The target is a YmaF family protein from Anaerocolumna, and the stretch shown may be only one domain of it. The binder is a 64-residue helical miniprotein.

Target sequence: MHLSNLGGSNLSGNNYNKNNNNCSRKQSHTHEYLGSVKVADRDDPHTHRFAGVTGEALPLPNGSHFHELENRTDFFDEHFHLMCTKTGPAISVGNDRHVHFVKGMTSVDDNHCHNFQFATLIEDPIGD

Starting binder sequence: SRILEEIVAFLARQGLEEEARRFRRYFVEQDSYEDENLRTIFDAFRAMSPENMKQMLAMILADQ

A model of the two together, with the target as the first chain:
Amino acid sequence: MHLSNLGGSNLSGNNYNKNNNNCSRKQSHTHEYLGSVKVADRDDPHTHRFAGVTGEALPLPNGSHFHELENRTDFFDEHFHLMCTKTGPAISVGNDRHVHFVKGMTSVDDNHCHNFQFATLIEDPIGD
Amino acid sequence: SRILEEIVAFLARQGLEEEARRFRRYFVEQDSYEDENLRTIFDAFRAMSPENMKQMLAMILADQ
């Protein structure tokens, strides 16, 4: 981290932005995702929608990686839920691209929660 | 759901018939209102080799 903080993003007062750098200061990647949670609440069956972008890649002991995601569902039926979970490891889709499977559960709100599962989009944002 | 049945048929054509049956059972028990999520999963499967499909199926079904 010899280099000054270049960054337009978040000045994490980080080990990334100080003087003694390791060779892996390169930007990692994120994934877009979208979907719906499963139907829940036996007495008032309903669902919620979500969309977001994961955090950056985090290493796994086996050399693969995962991402964290933190989000909230849409507001529906006078409530929303929080989502805070980790993806599974990377699964190749060829051409050095990959996706992750996500399985989790929302926060408990209004006396219920929802399970969810989905695949992320590929690791690059849809660009110009 | 129609997307669920499309995924099951696709997996069976890839030679993953038993996995396809378990996949259907898993999602039927969970509910049919996840068409958007099933679409993301199907898009991922269509981009994968059969070997990687099997890996992802194992993750989806891990607690079966």

Structures and outcomes alike were computed, not measured: what each replacement did was inferred from how a structure prediction model scored the interface. Whether any candidate really binds is unknown.

The site combines target strands with neighboring loops. G35, S36, Q117, F118 and A119 lay on one side, I91, S92, V93, F101 and K103 on another, with K38, V39 and P89 in loops. It is largely nonpolar, with a positive charge at K38 and another at K103. In the starting model, binder helix 2 and the loop after it met Q117, K38 and V39. Helix 3 ran over G35, F118 and A119, and helix 4 covered I91 and F101. Each candidate was compared with the parent sequence, the best so far, and replaced it only by ranking better.

### F27E/E34N

The first candidate put glutamate at F27 in helix 2 and asparagine at E34 in the following loop, and it ranked worse than the parent sequence. F27 had packed against target Q117, and E34 against target K38. In the new model E27 formed a salt bridge with K38 and a hydrogen bond to Q117, while N34 bonded to the backbone of S36. Binder M59 lost its packing on P89. The new polar contacts look favorable on paper, so the contacts don't account for the drop.

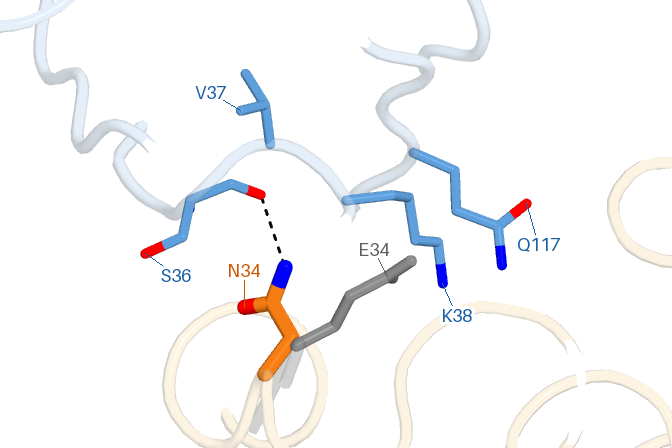
Binder replacement E34N near target residues S36, V37, K38 and Q117, with the old side chain in gray, the new one in orange and the target's residues in blue. These views use one predicted model apiece and draw its polar contacts as dashes; the text follows the consensus of the predictions, so the two can differ.

### N37G

Glycine replaced N37 at helix 3, and the candidate ranked worse. The asparagine side chain had packed on target G35 and F118 and had hydrogen-bonded to the backbone of S36 and Q117. Glycine kept only faint contact with these residues. Binder T40 gained packing on L34, but the backbone hydrogen bond from I60 to K103 disappeared. The likely reason is simple: glycine has no side chain with which to replace those bonds.

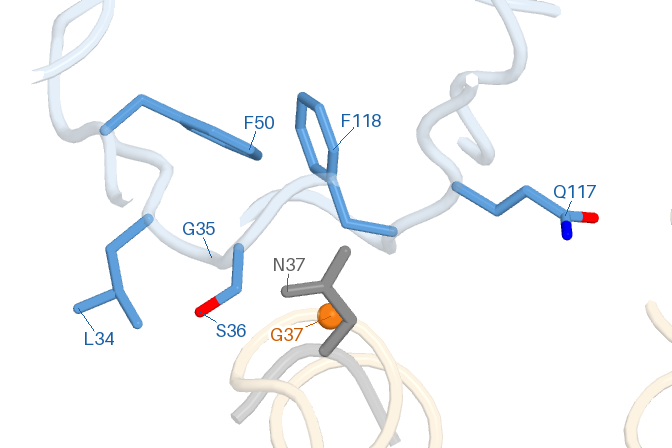
Binder replacement N37G, with target residues L34, G35, S36, F50, Q117 and F118.

### Y33R/M56T

This candidate carried arginine at Y33, in the loop after helix 2, and threonine at M56 in helix 4. It ranked far worse. Y33 had packed on target V39, and M56 on I91 and F101. With both changed, the model no longer placed the binder with confidence, so no new contacts can be read. Both replacements gave up nonpolar surface against nonpolar target residues, which may have contributed, but their shares can't be separated.

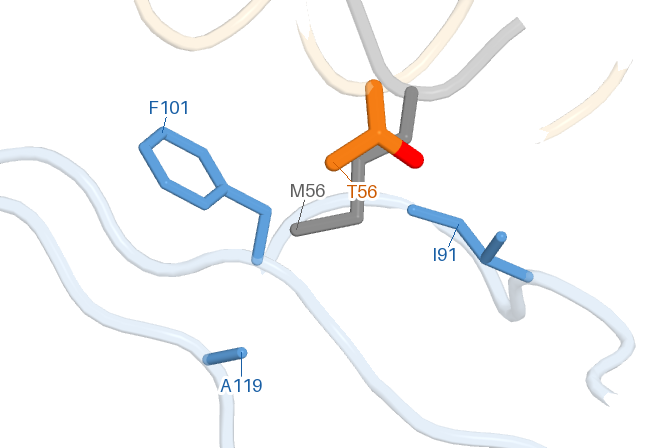
Binder replacement M56T, with target residues I91, F101 and A119.

### M56W

Tryptophan at M56, tested alone, ranked far worse. The new side chain still packed on target I91 and F101, as methionine had. The losses came from its neighbors in helix 4: M59 no longer packed on I91, and I60 lost its backbone hydrogen bond to K103. Tryptophan is much bulkier than methionine, so it probably fitted only at the expense of the residues around it.

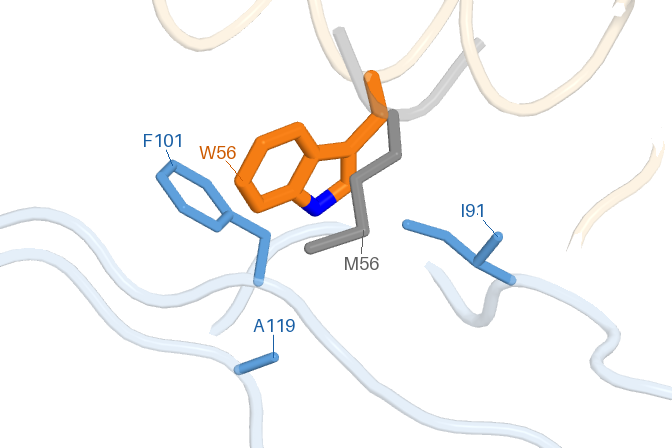
Binder replacement M56W, with target residues I91, F101 and A119.

### F27L/E34K

Here leucine replaced F27 and lysine replaced E34; the result ranked far worse than the parent sequence. F27 had packed on target Q117 and E34 on target K38. The prediction gave no reliable placement for the pair. Lysine at 34 would set one positive charge near another, a plausible source of trouble, although the leucine came with it and may share the blame.

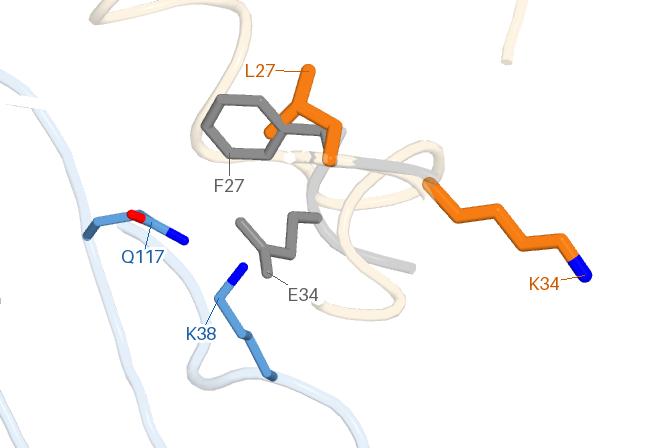
Binder replacements E34K and F27L, laid onto the earlier design's pose, with target residues K38 and Q117.

### N37D/I60K

Aspartate at N37 and lysine at I60 together ranked far worse. N37 had supplied the hydrogen bonds to the backbone of S36 and Q117, while I60, in helix 4, had packed on F101 and bonded through its own backbone to K103. The model lost confidence in how the binder sat. Lysine brought a positive charge close to K103 and removed a nonpolar side chain from F101, so it is a reasonable suspect, but the pair doesn't isolate it.

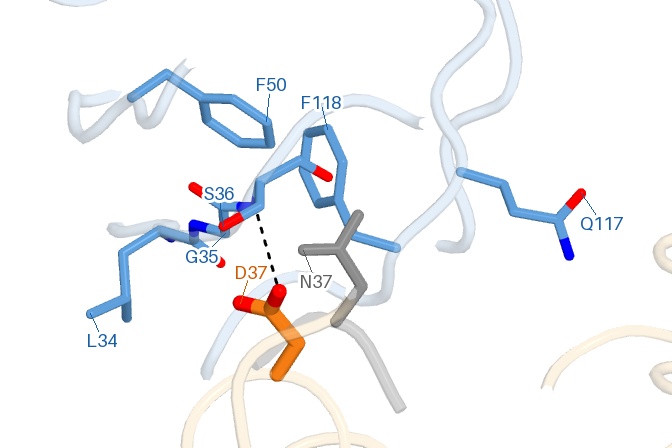
Binder replacement N37D, with target residues L34, G35, S36, F50, Q117 and F118.

### I41Y

Tyrosine in place of I41, in helix 3, ranked level with the parent sequence and was not carried forward. Isoleucine had packed on target F118. Tyrosine reached F101, F118 and A119 and hydrogen-bonded to Q117. K38 also gained partners in Y26, S32 and D63. Against that, Y26 and F27 gave up their packing on Q117, and Q30 lost its hydrogen bond to K38. Gains and losses perhaps roughly cancelled.

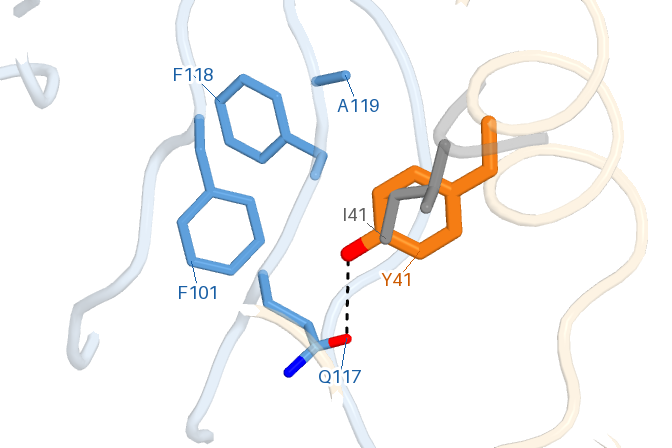
Binder replacement I41Y, with target residues F101, Q117, F118 and A119.

### Q30V/E34R

Valine at Q30, at the end of helix 2, and arginine at E34 made a candidate that ranked far worse. Q30 had hydrogen-bonded to K38 and packed on it; E34 had packed on the same lysine. No dependable pose came back. Valine can't hydrogen-bond through its side chain, and arginine would repel K38, so either change, or both, could be responsible.

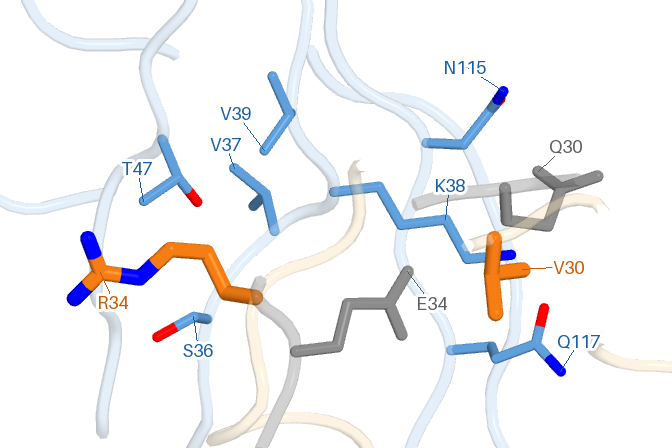
Binder replacements E34R and Q30V, with target residues S36, V37, K38, V39, T47, N115 and Q117.

### D31G

Glycine replaced D31, in the loop after helix 2, and this candidate ranked better, becoming the new parent sequence. Neither aspartate nor glycine held a steady contact with the target. The one recorded gain was distant: Q55 in helix 4 now packed on I91. That is too little to explain the improvement, and the cause remains open.

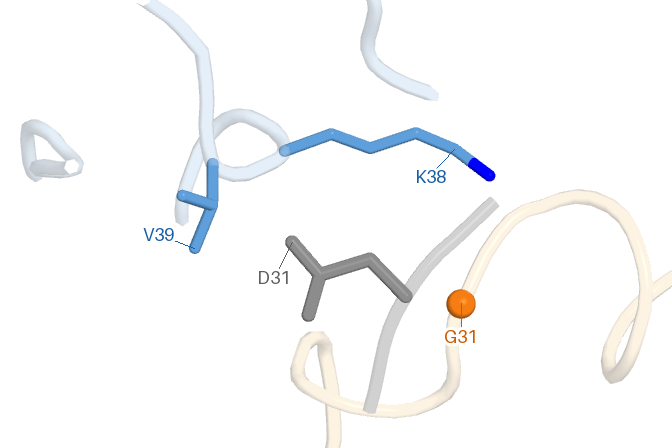
Binder replacement D31G, with target residues K38 and V39.

### Y26F/Q64F

Phenylalanine went in at both Y26, in helix 2, and Q64, at the chain's end. The candidate ranked far worse. In the parent sequence Y26 had packed on Q117 and hydrogen-bonded to Q117 and K103. F26 kept only the packing, as expected for a side chain without a hydroxyl. Residue 64 had no steady target contact before or after. F27 lost its packing on Q117, and Q55 lost I91. The missing hydrogen bonds probably mattered, though Q64F can't be excluded.

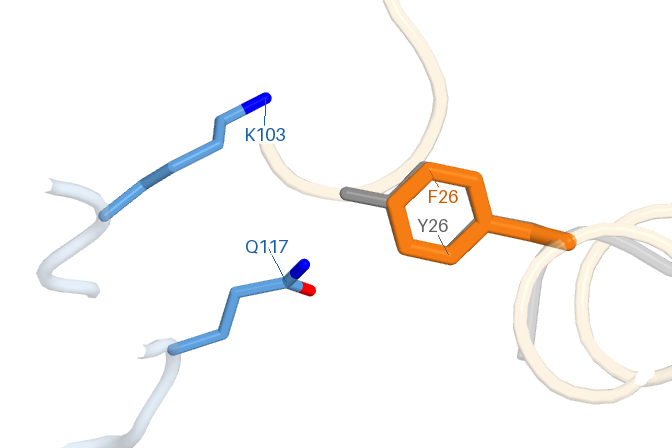
Binder replacement Y26F, with target residues K103 and Q117.

### F27T/Q64T

With threonine at both F27 and Q64, the candidate ranked far worse. F27 had packed on target Q117, whereas Q64 had made no steady contact. The model was unsure where this binder belonged. Threonine is much smaller than phenylalanine and would cover less of Q117, which may be part of the answer, but the two replacements were not tested apart.

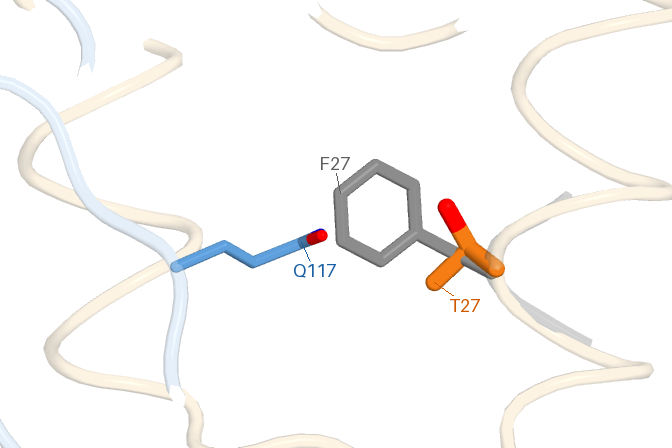
Binder replacement F27T, with target residue Q117.

### N52Y/I60L

Two helix 4 positions changed here, N52 to tyrosine and I60 to leucine, and the candidate ranked far worse. N52 had hydrogen-bonded to the backbone of S92; I60 had packed on F101 and made its backbone bond to K103. Neither replacement ended in a trustworthy position. Leucine is close to isoleucine in size and polarity, so the much larger tyrosine seems the likelier problem, without proof.

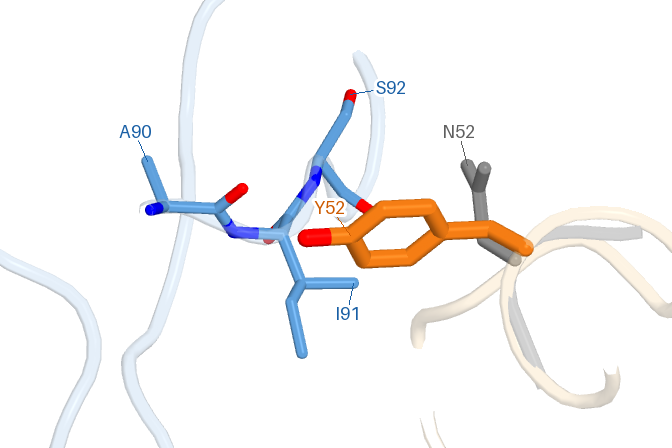
Binder replacement N52Y, laid onto the earlier design's pose, with target residues A90, I91 and S92.

### N37L/N52D

Leucine at N37 and aspartate at N52 ranked far worse as a pair. Both asparagines had hydrogen-bonded to target backbone, N37 to S36 and Q117, N52 to S92. The predicted pose was too uncertain to show what replaced those bonds. Leucine's side chain can't hydrogen-bond at all, which fits the loss, but the contribution of N52D is unknown.

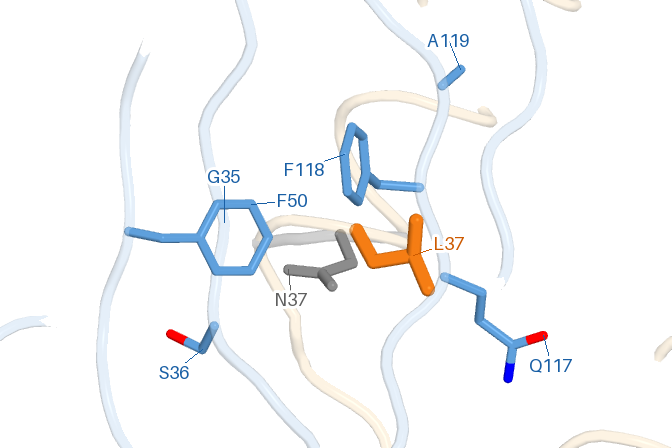
Binder replacement N37L, laid onto the earlier design's pose, with target residues G35, S36, F50, Q117, F118 and A119.

### T40N/M59E

Asparagine at T40 in helix 3 and glutamate at M59 in helix 4 gave a candidate that ranked better and became the parent sequence. T40 had packed on A119 and bonded to its backbone; N40 bonded to the backbone of L34 instead. M59 had packed on P89 and I91, and E59 kept both and added F101. A44 now packed on V99 and N52 on S92, while F27 and I41 lost their packing on Q117 and F118. The wider contact of E59 may have helped, but credit can't be divided between the two replacements.

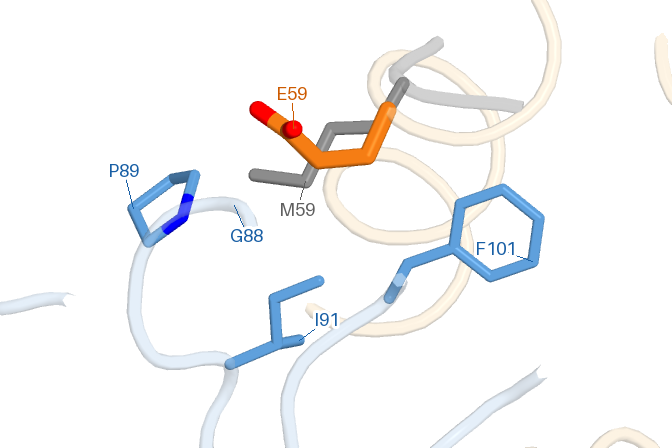
Binder replacement M59E, with target residues G88, P89, I91 and F101.

### N37D/A44D

Aspartate at both N37 and A44, in helix 3, ranked far worse. N37 still held its hydrogen bonds to the backbone of S36 and Q117 in the parent sequence, and A44 packed on V99. The model could not settle on a placement. A charged side chain against nonpolar V99 is an unfavorable match and may explain part of the fall; N37D was not separated from it.

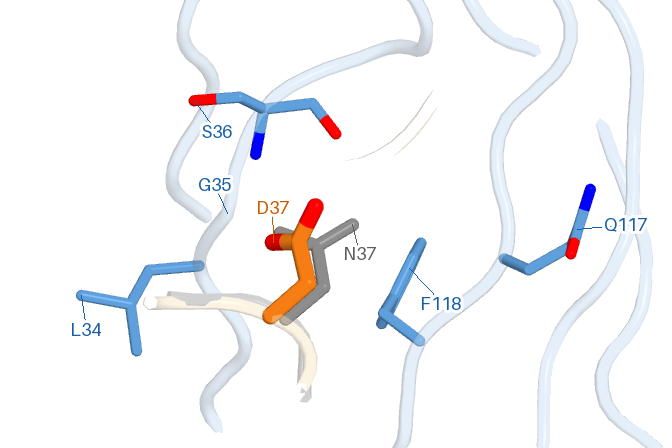
Binder replacement N37D, laid onto the earlier design's pose, with target residues L34, G35, S36, Q117 and F118.

### E59Y/D63L

Tyrosine replaced E59 in helix 4, and leucine replaced D63 in the loop beyond it. This candidate ranked far worse. E59 had packed on P89, I91 and F101, and D63 had made slight contact with K103. Confidence in the pose was lost. The pair removed two negative charges from the end of the binder near positively charged K103, a possible reason that doesn't single out either one.

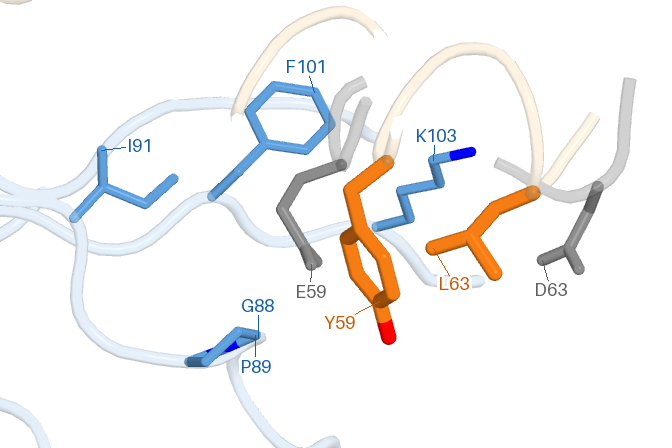
Binder replacements E59Y and D63L, laid onto the earlier design's pose, with target residues G88, P89, I91, F101 and K103.

### F23L/Q55E

Leucine at F23 in helix 2 and glutamate at Q55 in helix 4 ranked better, and both were carried into the new parent sequence. Residue 23 had no steady target contact in either form, and residue 55 packed on I91 in both. The changes appeared elsewhere: S32 packed on V39 and hydrogen-bonded to its backbone, and E34 formed a salt bridge with K38. E36 lost a salt bridge with target R49, and N52 its hydrogen bond to S92. The gains around K38 may have outweighed these losses, but how the replacements produced them is unclear.

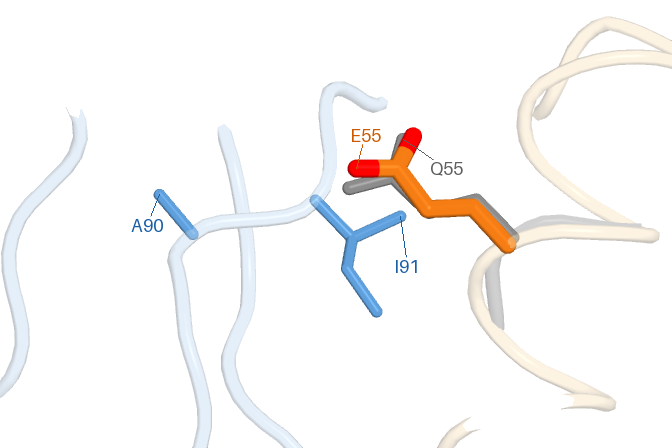
Binder replacement Q55E, with target residues A90 and I91.

### E59D

Aspartate in place of E59, tested alone, ranked worse. Glutamate had packed on P89, I91 and F101; aspartate only grazed that surface. E34 also lost its packing and salt bridge with K38, and I41 shifted from F101 to F118. Both side chains are negatively charged, so the shorter reach of aspartate is the likelier cause.

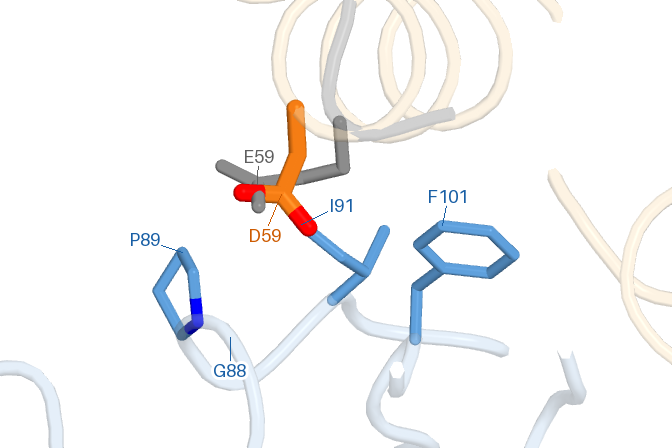
Binder replacement E59D, with target residues G88, P89, I91 and F101.

### The resulting sequence

The best candidate was the parent sequence left after E59D, carrying F23L, D31G, T40N, Q55E and M59E. It ranked far better than the starting sequence, and its interface was predicted with confidence.

Final binder sequence: SRILEEIVAFLARQGLEEEARRLRRYFVEQGSYEDENLRNIFDAFRAMSPENMKEMLAEILADQ

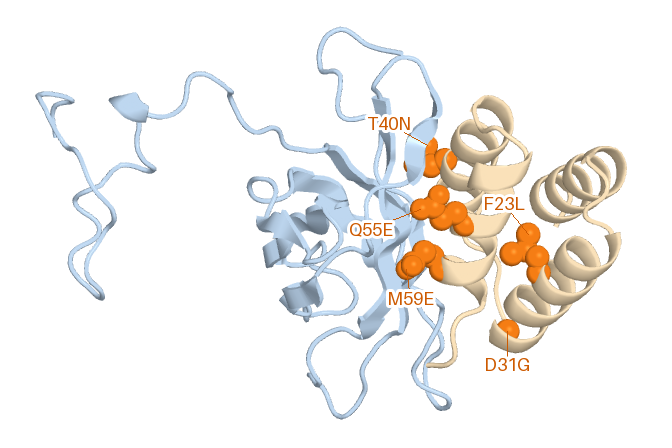
The whole final complex, with the target in pale blue, the binder in pale orange and the side chains that differ from the start as orange spheres.

### What this target wants from a binder

The predictions favored asparagine at 37, where a neutral polar side chain bonded to the backbone of S36 and Q117. Glycine alone ranked worse there, and aspartate and leucine failed in pairs. At 56 they favored methionine against I91 and F101: tryptophan alone was far worse, and threonine failed alongside Y33R.

Position 59 suited glutamate, long enough to lie along P89, I91 and F101. Aspartate was too short a substitute, and tyrosine failed together with D63L. Glutamate at 34 suited K38; asparagine, lysine and arginine all lost ground there, though always with a partner, so a positive charge at that spot is best avoided.

Other advice is more tentative. N52, I60 and A44 changed only in losing pairs, so keeping them is the cautious choice, with a small nonpolar residue facing V99 and a nonpolar one facing F101. Position 41 accepted isoleucine or tyrosine equally. Replacements at Y26 and F27 ranked lower, but only in pairs, and neither residue stands out among the final contacts. Finally, D31G improved the ranking without touching the target, a reminder that contacts alone don't explain every predicted gain.